A leucine exposed on a helix, with acidic side chains on either side, marked the site on this target, a KEOPS complex subunit from Candidatus Bathyarchaeota. The binder was a nanobody. All structures and effects described here were computed, and none was measured in an experiment.

Target sequence: MKVEGKIEVKFRDGRVAEAVVRAVSPDNKPAPEGVTVETWRSRRKLLGLIKCSRGVETFLSTLDDLLSSVQTAERALEMLKGEARKG

Starting nanobody: EVQVVESGGGLVQPGGSLRLSCAASGFTSTPPMGLLGWYRQAPGNQHERVAIISRFGNTDYPDSVKGRFTISRDNAKNTGYLQMNSLKSEDTAVYYCATRALMSRSDGIDYWGQGTQVTVSS

Folding the sequences together gives this model.
Amino acid sequence: MKVEGKIEVKFRDGRVAEAVVRAVSPDNKPAPEGVTVETWRSRRKLLGLIKCSRGVETFLSTLDDLLSSVQTAERALEMLKGEARKG
Amino acid sequence: EVQVVESGGGLVQPGGSLRLSCAASGFTSTPPMGLLGWYRQAPGNQHERVAIISRFGNTDYPDSVKGRFTISRDNAKNTGYLQMNSLKSEDTAVYYCATRALMSRSDGIDYWGQGTQVTVSS
Repeated sequence: MKVEGKIEVKFRDGRVAEAVVRAVSPDNKPAPEGVTVETWRSRRKLLGLIKCSRGVETFLSTLDDLLSSVQTAERALEMLKGEARKG
Repeated sequence: EVQVVESGGGLVQPGGSLRLSCAASGFTSTPPMGLLGWYRQAPGNQHERVAIISRFGNTDYPDSVKGRFTISRDNAKNTGYLQMNSLKSEDTAVYYCATRALMSRSDGIDYWGQGTQVTVSS
């Protein structure tokens, strides 16, 4: 059984969107067999496509891990931006 | 070690309702709770998934319970819930709460509770 999912996350500006996409790039980590994850920027959005042939539990856990990574990257970028402005 | 503890089981008449709760504890070394599910096992059967919810709120249900059971979660409390309505005798089983930690290296459930009995008497 195959499950596909698309995600869309909008940011305030395209530079943040691009930085988040680069930070979460799944191209640099092996995916489990039966799972592919692609992410890219379109304007101010991160877009993602998850394809999974291993069942709903694996699909949803992959989605959770991706979205958690997006949140972490966004928080880290906001902290760096805040520190740079203090100086 | 992570512990998962269910509550809310009991005896109910057909057509009735129960709400199960699932609390996860035990914790300074454990990643946050990710995927959360409810599973059941009747005598002589293997576990059947009856509801699953992602950390971000995506849900899935098999046809046997769709429209009757609703899973929910409160991430701040590391707690999950299963609302079971319109119960039938075939819903009689031990119900287990189960969870996967975020970023776990397993692709399945990491932690299981001991189970709570639900009995629907005709």

Numbering ran sequentially along each chain, without an antibody scheme. The nanobody's Leu35, Ile52, Ser54 and Asn58 gathered around that leucine, target Leu60, while its framework residues Tyr39 and Arg49 engaged target Glu57. Farther along the helix, CDR2 and CDR3 met target Asp64 and Asp65. Each mutant was made from, and compared with, the best design so far, called the reference.

The first mutant was Gly34His/Arg100Ser. In CDR1, Gly34 had only grazed target Asp64, while Arg100 in CDR3 had rested against target Ser61 and formed a salt bridge with Asp65. The mutant ranked far lower and had no reliable docking position. Either crowding by histidine or loss of the charge pair could have been responsible.

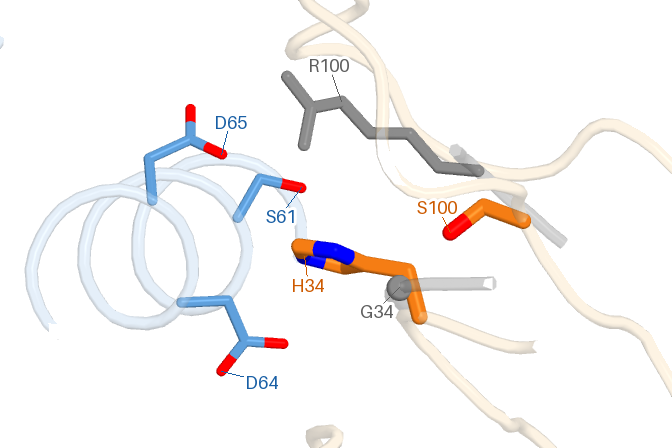
Gly34His/Arg100Ser near target Ser61, Asp64 and Asp65, with old side chains in gray, new ones in orange and target residues in blue. These views use one predicted model apiece and draw its polar contacts as dashes; the text follows the consensus of the predictions, so the two can differ.

Leu35Phe enlarged a CDR1 residue that lay against target Glu57 and Leu60 and hydrogen-bonded to Asp64 through its backbone. The modelled interface deteriorated sharply, leaving the nanobody's placement uncertain. The space beside the helix was probably too tight for a rigid ring.

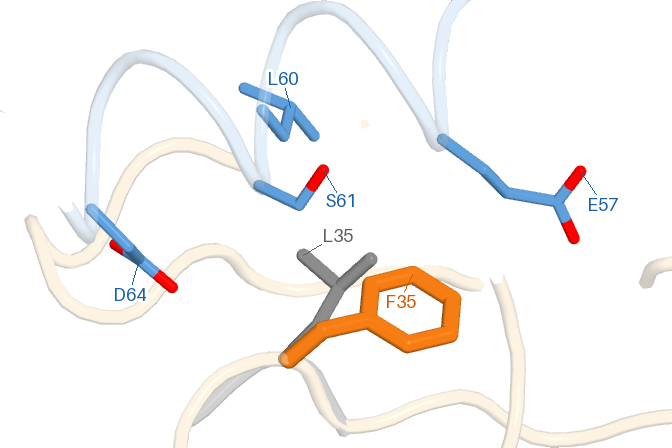
Leu35Phe overlaid on the reference pose, beside target Glu57, Leu60 and Asp64.

Leu35Arg/Phe56Val/Asn58Asp changed the same leucine and two CDR2 residues: Phe56, which covered target Asp64, Leu67, Ser68 and Gln71, and Asn58, which touched target Leu60. It scored far below the reference and gave no convincing complex. Placing charges beside a hydrophobic residue was one plausible cost, and removing the broad ring was another.

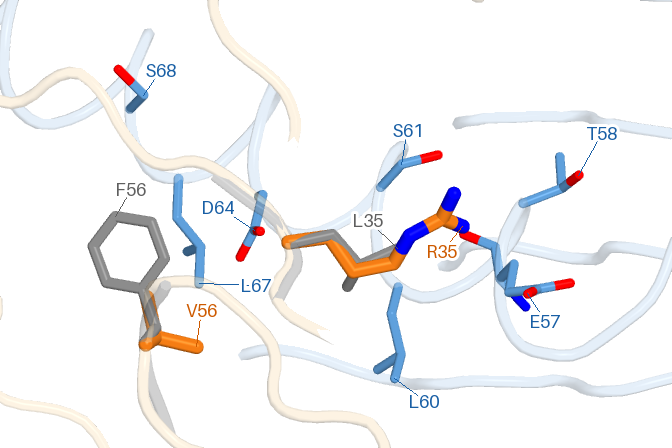
Phe56Val and Leu35Arg overlaid on the reference pose, with target Glu57, Leu60, Asp64 and Leu67.

In Ile52Leu/Phe56Ile/Asp107Glu, the ring was replaced along with Ile52, which contacted target Glu57 and Leu60, and Asp107, which paired with target Arg54. The ranking hardly moved, and the reference was retained. Leu52 added target Val56, Glu107 preserved the salt bridge, and Ile56 met target Leu63 and Leu67. Small gains and losses may have cancelled.

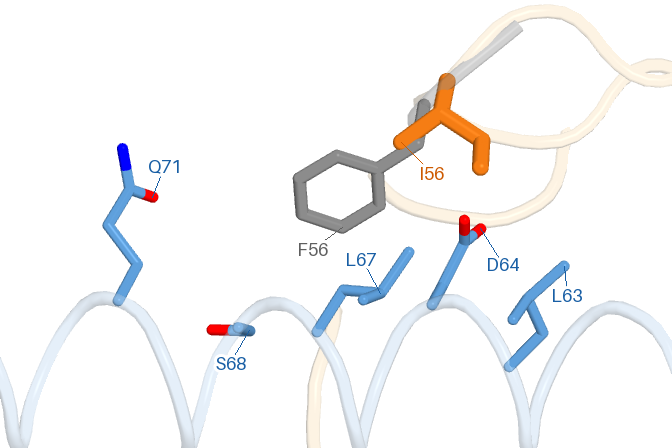
Phe56Ile among target Leu63, Asp64, Leu67, Ser68 and Gln71.

Met103Phe altered a CDR3 residue that leaned on target Asp65 and bonded to it through the backbone. The modelled interface improved, making this the reference. Phe103 kept those contacts and reached target Ser68, suggesting a benefit from its wider surface. Elsewhere, Leu35 gained target Ser61 but lost its bond to Asp64, and Arg100 lost its salt bridge.

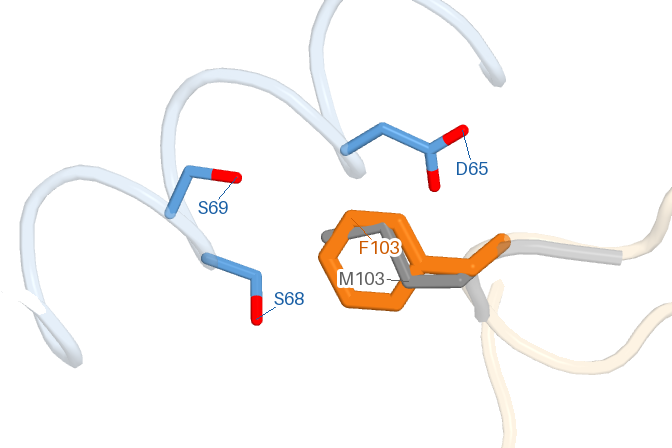
Met103Phe next to target Asp65, Ser68 and Ser69.

Ser54Asn/Phe56Ala/Leu102Val changed three neighbours of target Asp64. Ser54 hydrogen-bonded to it while touching target Leu60, and Phe56 and Leu102 pressed against it. This mutant was expected to be a much weaker binder, and no dependable pose emerged. Stripping side-chain surface from around the aspartate may have hurt, as may the added bulk at position 54.

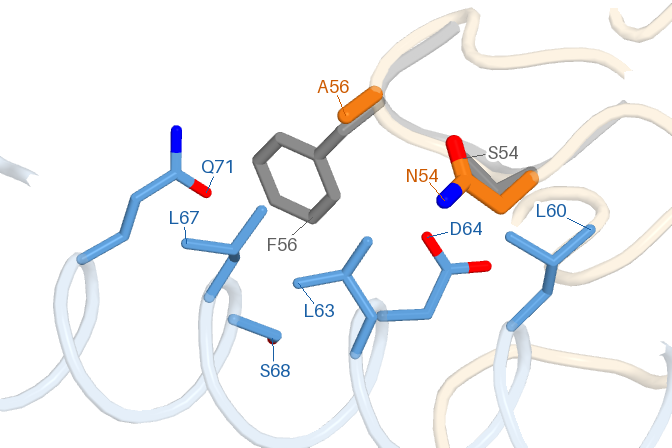
Phe56Ala and Ser54Asn overlaid on the reference pose, near target Leu60, Asp64 and Leu67.

Phe56Ile/Leu102Ile put beta-branched side chains at the two hydrophobic positions flanking target Asp64. It ranked far lower. Ile102 still met Asp64, but Ile56 retained only target Leu67, while Leu35 parted from target Ser61 and Ser54 from target Leu60. Since Ile56 had been tolerated in another combination, it could not be blamed alone.

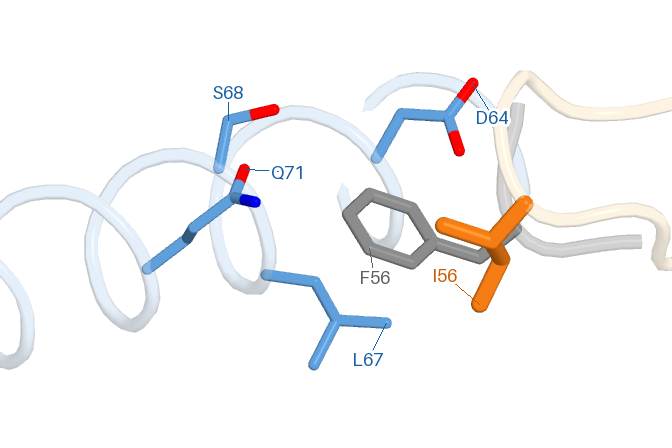
Phe56Ile facing target Asp64, Leu67, Ser68 and Gln71.

Phe56Tyr added just a hydroxyl to the ring that spanned target Asp64, Leu67, Ser68 and Gln71. The mutant scored far below the reference and could not be placed with confidence. The contacts offered no explanation for so large an effect.

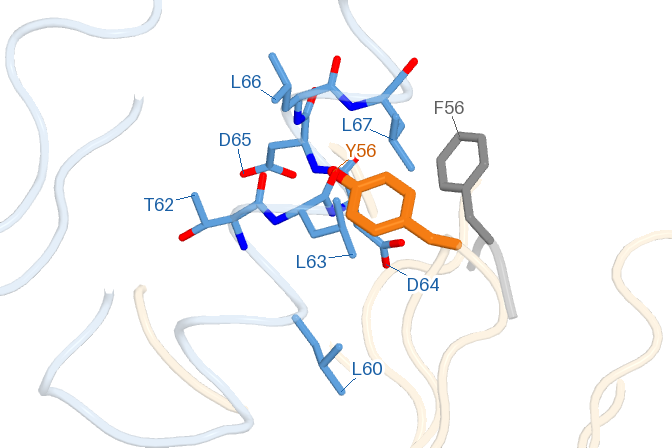
Phe56Tyr overlaid on the reference pose, with target Leu63, Asp64 and Leu67.

Leu35Ile/Ser54Gly changed two residues bordering target Leu60. The leucine also touched target Glu57 and Ser61, and the serine bonded to target Asp64. A steep deterioration of the modelled interface followed, with no settled pose. Branching nearer the backbone might have spoiled the fit at position 35, while glycine gave up the hydroxyl at 54.

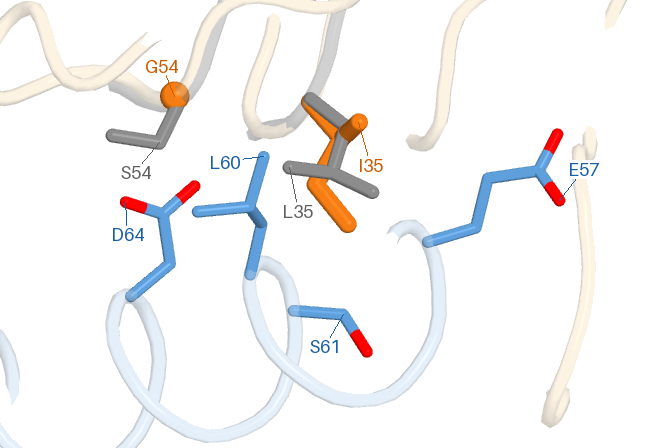
Leu35Ile/Ser54Gly overlaid on the reference pose, near target Glu57, Leu60, Ser61 and Asp64.

Ser54His changed only the serine lying between target Leu60 and Asp64. It ranked much lower, without a trustworthy arrangement of the two chains. An imidazole ring probably needed more room than this position offered.

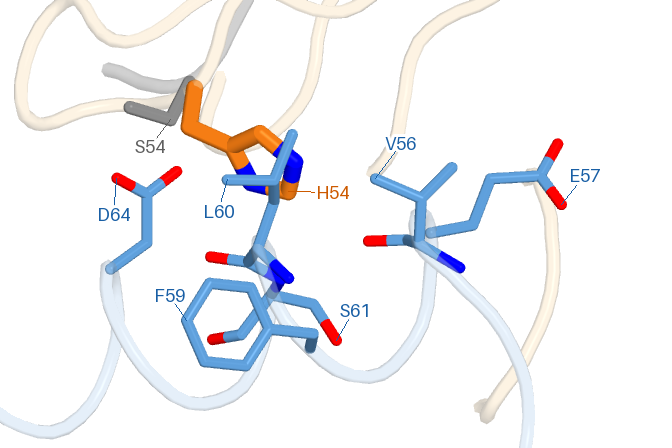
Ser54His overlaid on the reference pose, beside target Leu60 and Asp64.

Gly34Asp/Leu35Ile replaced the glycine at the edge of target Asp64 and the leucine over target Glu57, Leu60 and Ser61. A far weaker binder was expected, and its position on the target was unresolved. Repulsion between aspartates was plausible, although Ile35 had now appeared in two poorly ranked mutants.

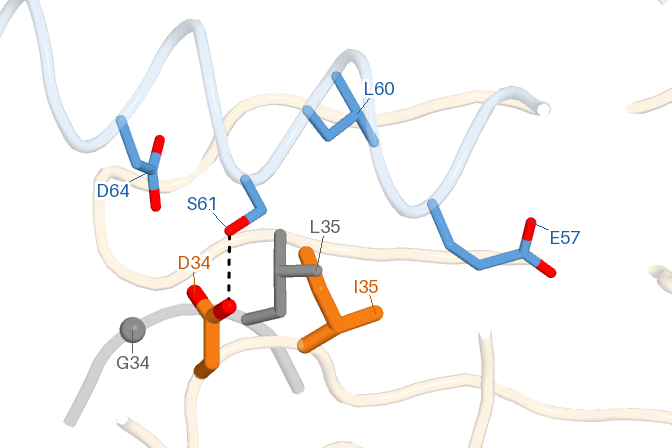
Gly34Asp/Leu35Ile with target Glu57, Leu60, Ser61 and Asp64.

Phe56Tyr/Phe103Met/Asp107Tyr revisited the ring over target Asp64 and Leu67, restored methionine where Phe103 met target Asp65 and Ser68, and replaced an aspartate that now only brushed target Arg54. It scored above the reference and took its place. Tyr56 kept the ring's contacts and added hydrogen bonds to target Gln71, to the backbone of Ser68 and, through its own backbone, to Asp64. Tyr107 lay against target Pro32 and Ser61, with backbone bonds to Thr58 and Ser61.

Met103 still held target Asp65, Arg100 regained its salt bridge and bonded to the backbone of target Ser61, and Leu102 reached target Ser68. No single mutation could be credited. Because Phe56Tyr alone had fared so poorly, its effect apparently depended on the accompanying CDR3 residues.

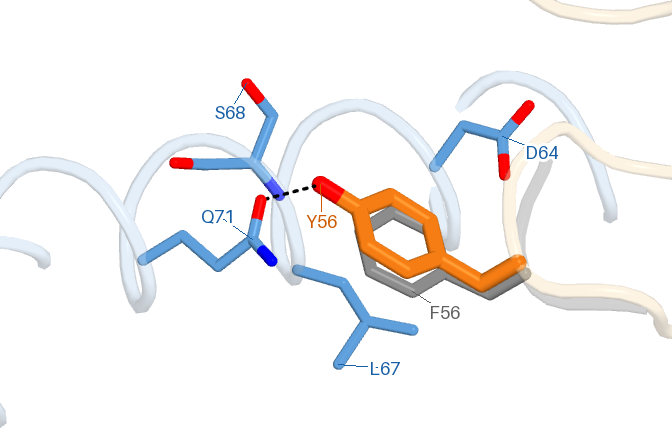
Phe56Tyr alongside target Asp64, Leu67, Ser68 and Gln71.

Tyr56Thr/Met103Phe/Tyr107Gly removed the rings lying on target Leu67 and Pro32 and exchanged the methionine at target Asp65. The modelled interface deteriorated greatly. Thr56 touched only target Leu67, Gly107 scarcely reached target Thr58, and Leu102 lost target Ser68. Phe103 recovered its earlier contacts, but these seemingly could not offset the missing tyrosines.

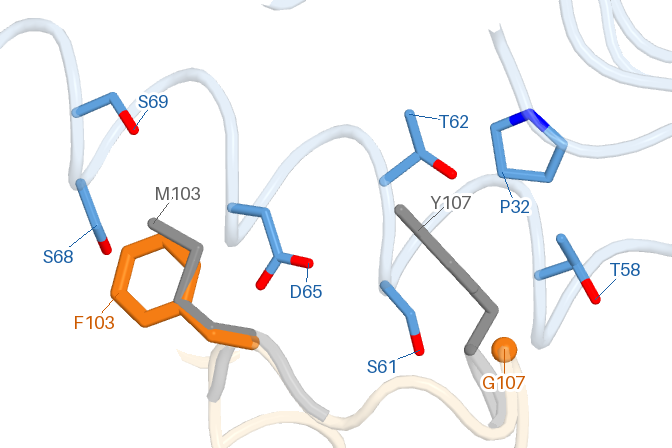
Tyr107Gly and Met103Phe with target Pro32, Thr58, Ser61, Asp65 and Ser68.

Pro31Asn changed a CDR1 residue that had no lasting contact with the target. The mutant scored about level with the reference and was not kept. Asparagine found no steady partner either, which probably explained the indifference.

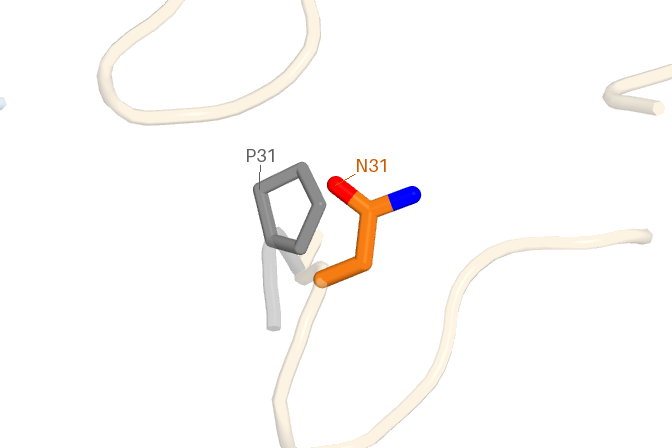
Pro31Asn, with no target residue near enough to be drawn.

Ser54Val put a branched hydrocarbon in place of the serine that touched target Leu60 and bonded to Asp64. It ranked far lower. Val54 contacted both residues but could not supply the hydrogen bond. Leu35 also lost target Leu60, and Tyr56 and Arg100 lost their bonds to the target backbone, suggesting that even modest bulk here unseated the surrounding interface.

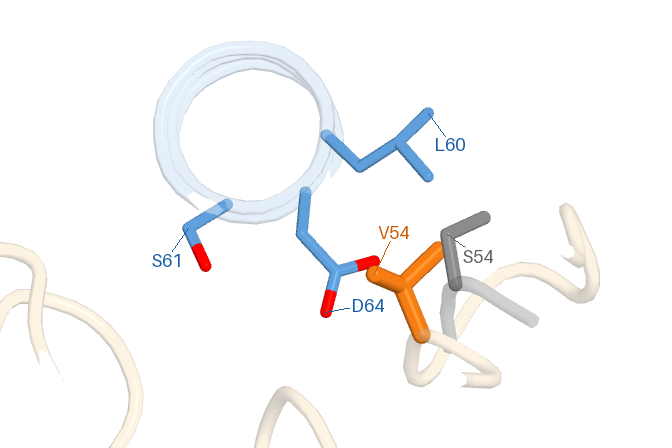
Ser54Val beside target Leu60, Ser61 and Asp64.

In Asn58Ile/Arg105Ala, the asparagine had only skimmed target Leu60 and Leu63, and the CDR3 arginine had no consistent partner. The mutant was expected to be a stronger binder and became the reference. Ile58 nestled against both leucines, Ala105 made no steady contact, and Tyr107 gained target Thr62. Matching a hydrophobic side chain to a hydrophobic patch was the likeliest reason, though the mutations were not tested separately.

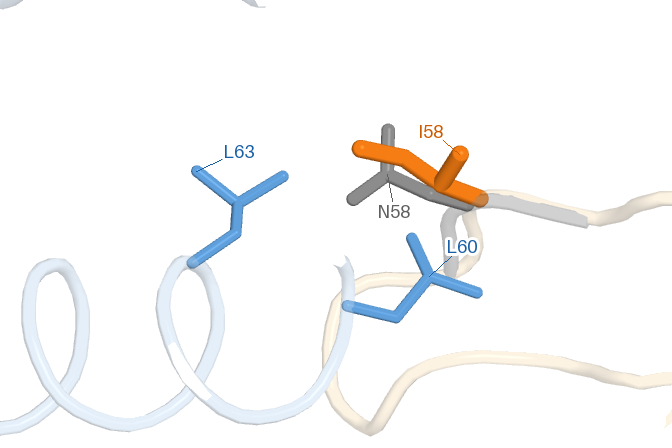
Asn58Ile next to target Leu60 and Leu63.

Leu35His/Ile52Leu altered two side chains that both rested on target Glu57 and Leu60. It scored far below the reference, with no credible binding geometry. Histidine was the likelier cause, since Leu52 had been tolerated earlier and every mutant lacking Leu35 had done poorly.

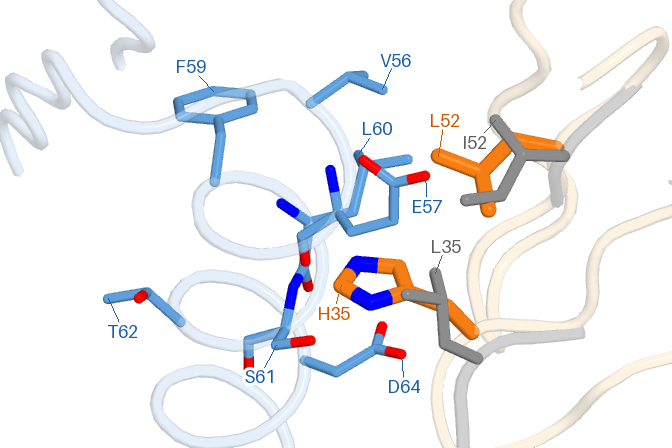
Leu35His/Ile52Leu overlaid on the reference pose, near target Val56, Glu57 and Leu60.

Ser54Arg introduced a long, positive side chain where serine lay against target Leu60. The modelled interface deteriorated severely, and the pose became uncertain. Despite the acidic residues nearby, arginine probably did not fit, in keeping with the other enlargements here.

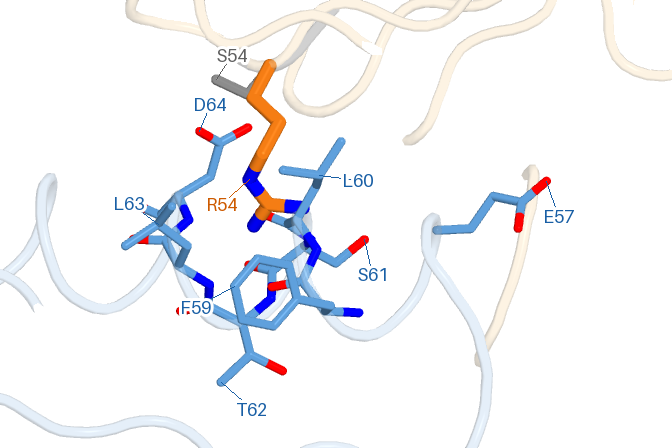
Ser54Arg overlaid on the reference pose, with target Glu57, Leu60 and Asp64.

Ile58Val/Tyr107Arg trimmed the side chain on target Leu60 and Leu63 and replaced the ring on target Pro32, Ser61 and Thr62. Its rank was essentially unchanged, so the reference stood. Val58 still reached both leucines. Arg107 preserved the tyrosine's contacts and backbone bonds, while also lying along target Thr58 and hydrogen-bonding to Thr62. Reach seemed to matter more than aromaticity at this position.

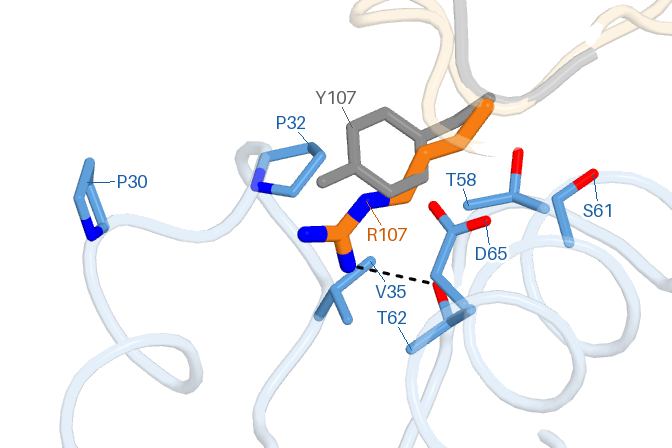
Tyr107Arg among target Pro32, Thr58, Ser61 and Thr62.

The best design overall carried Phe56Tyr/Asn58Ile/Arg105Ala/Asp107Tyr relative to the starting nanobody and ranked far higher than it, with a confidently predicted interface.

Final sequence: EVQVVESGGGLVQPGGSLRLSCAASGFTSTPPMGLLGWYRQAPGNQHERVAIISRYGITDYPDSVKGRFTISRDNAKNTGYLQMNSLKSEDTAVYYCATRALMSASYGIDYWGQGTQVTVSS

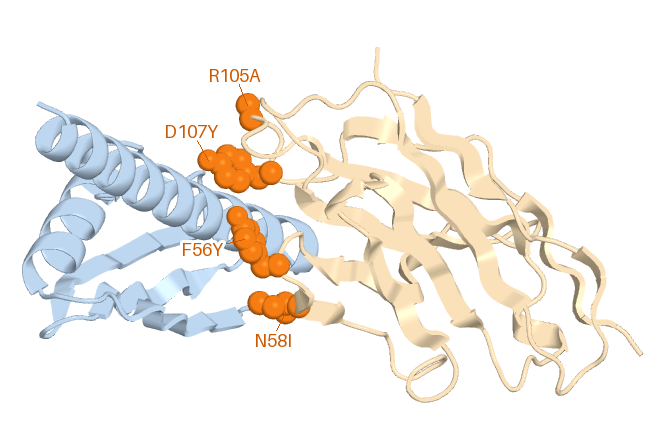
The whole final complex, with the target in pale blue, the nanobody in pale orange and side chains that differ from the start as orange spheres.

Taken together, the predictions favored a close fit around target Leu60, supplied by the nanobody's Leu35, a small serine at 54, and aliphatic side chains at 52 and 58. The target's acids called for polar partners: Tyr39 and Arg49 for Glu57, the backbone of Arg55 for Asp64, and Arg100 and the backbone of Met103 for Asp65. Nanobody Leu102 added cover for target Asp64.

At the edges, the predictions favored a large side chain at 107, tyrosine or arginine, reaching target Pro32, and an aromatic ring at 56 over target Leu67 and Ser68. Tyrosine at 56 ranked well only alongside Met103 and a large residue at 107. The changes to avoid were replacing Leu35, enlarging Ser54, and shrinking positions 56 and 107 together. Replacing Gly34, Arg100 or Leu102 also accompanied much weaker predicted binding, although each was changed only in combination with other mutations.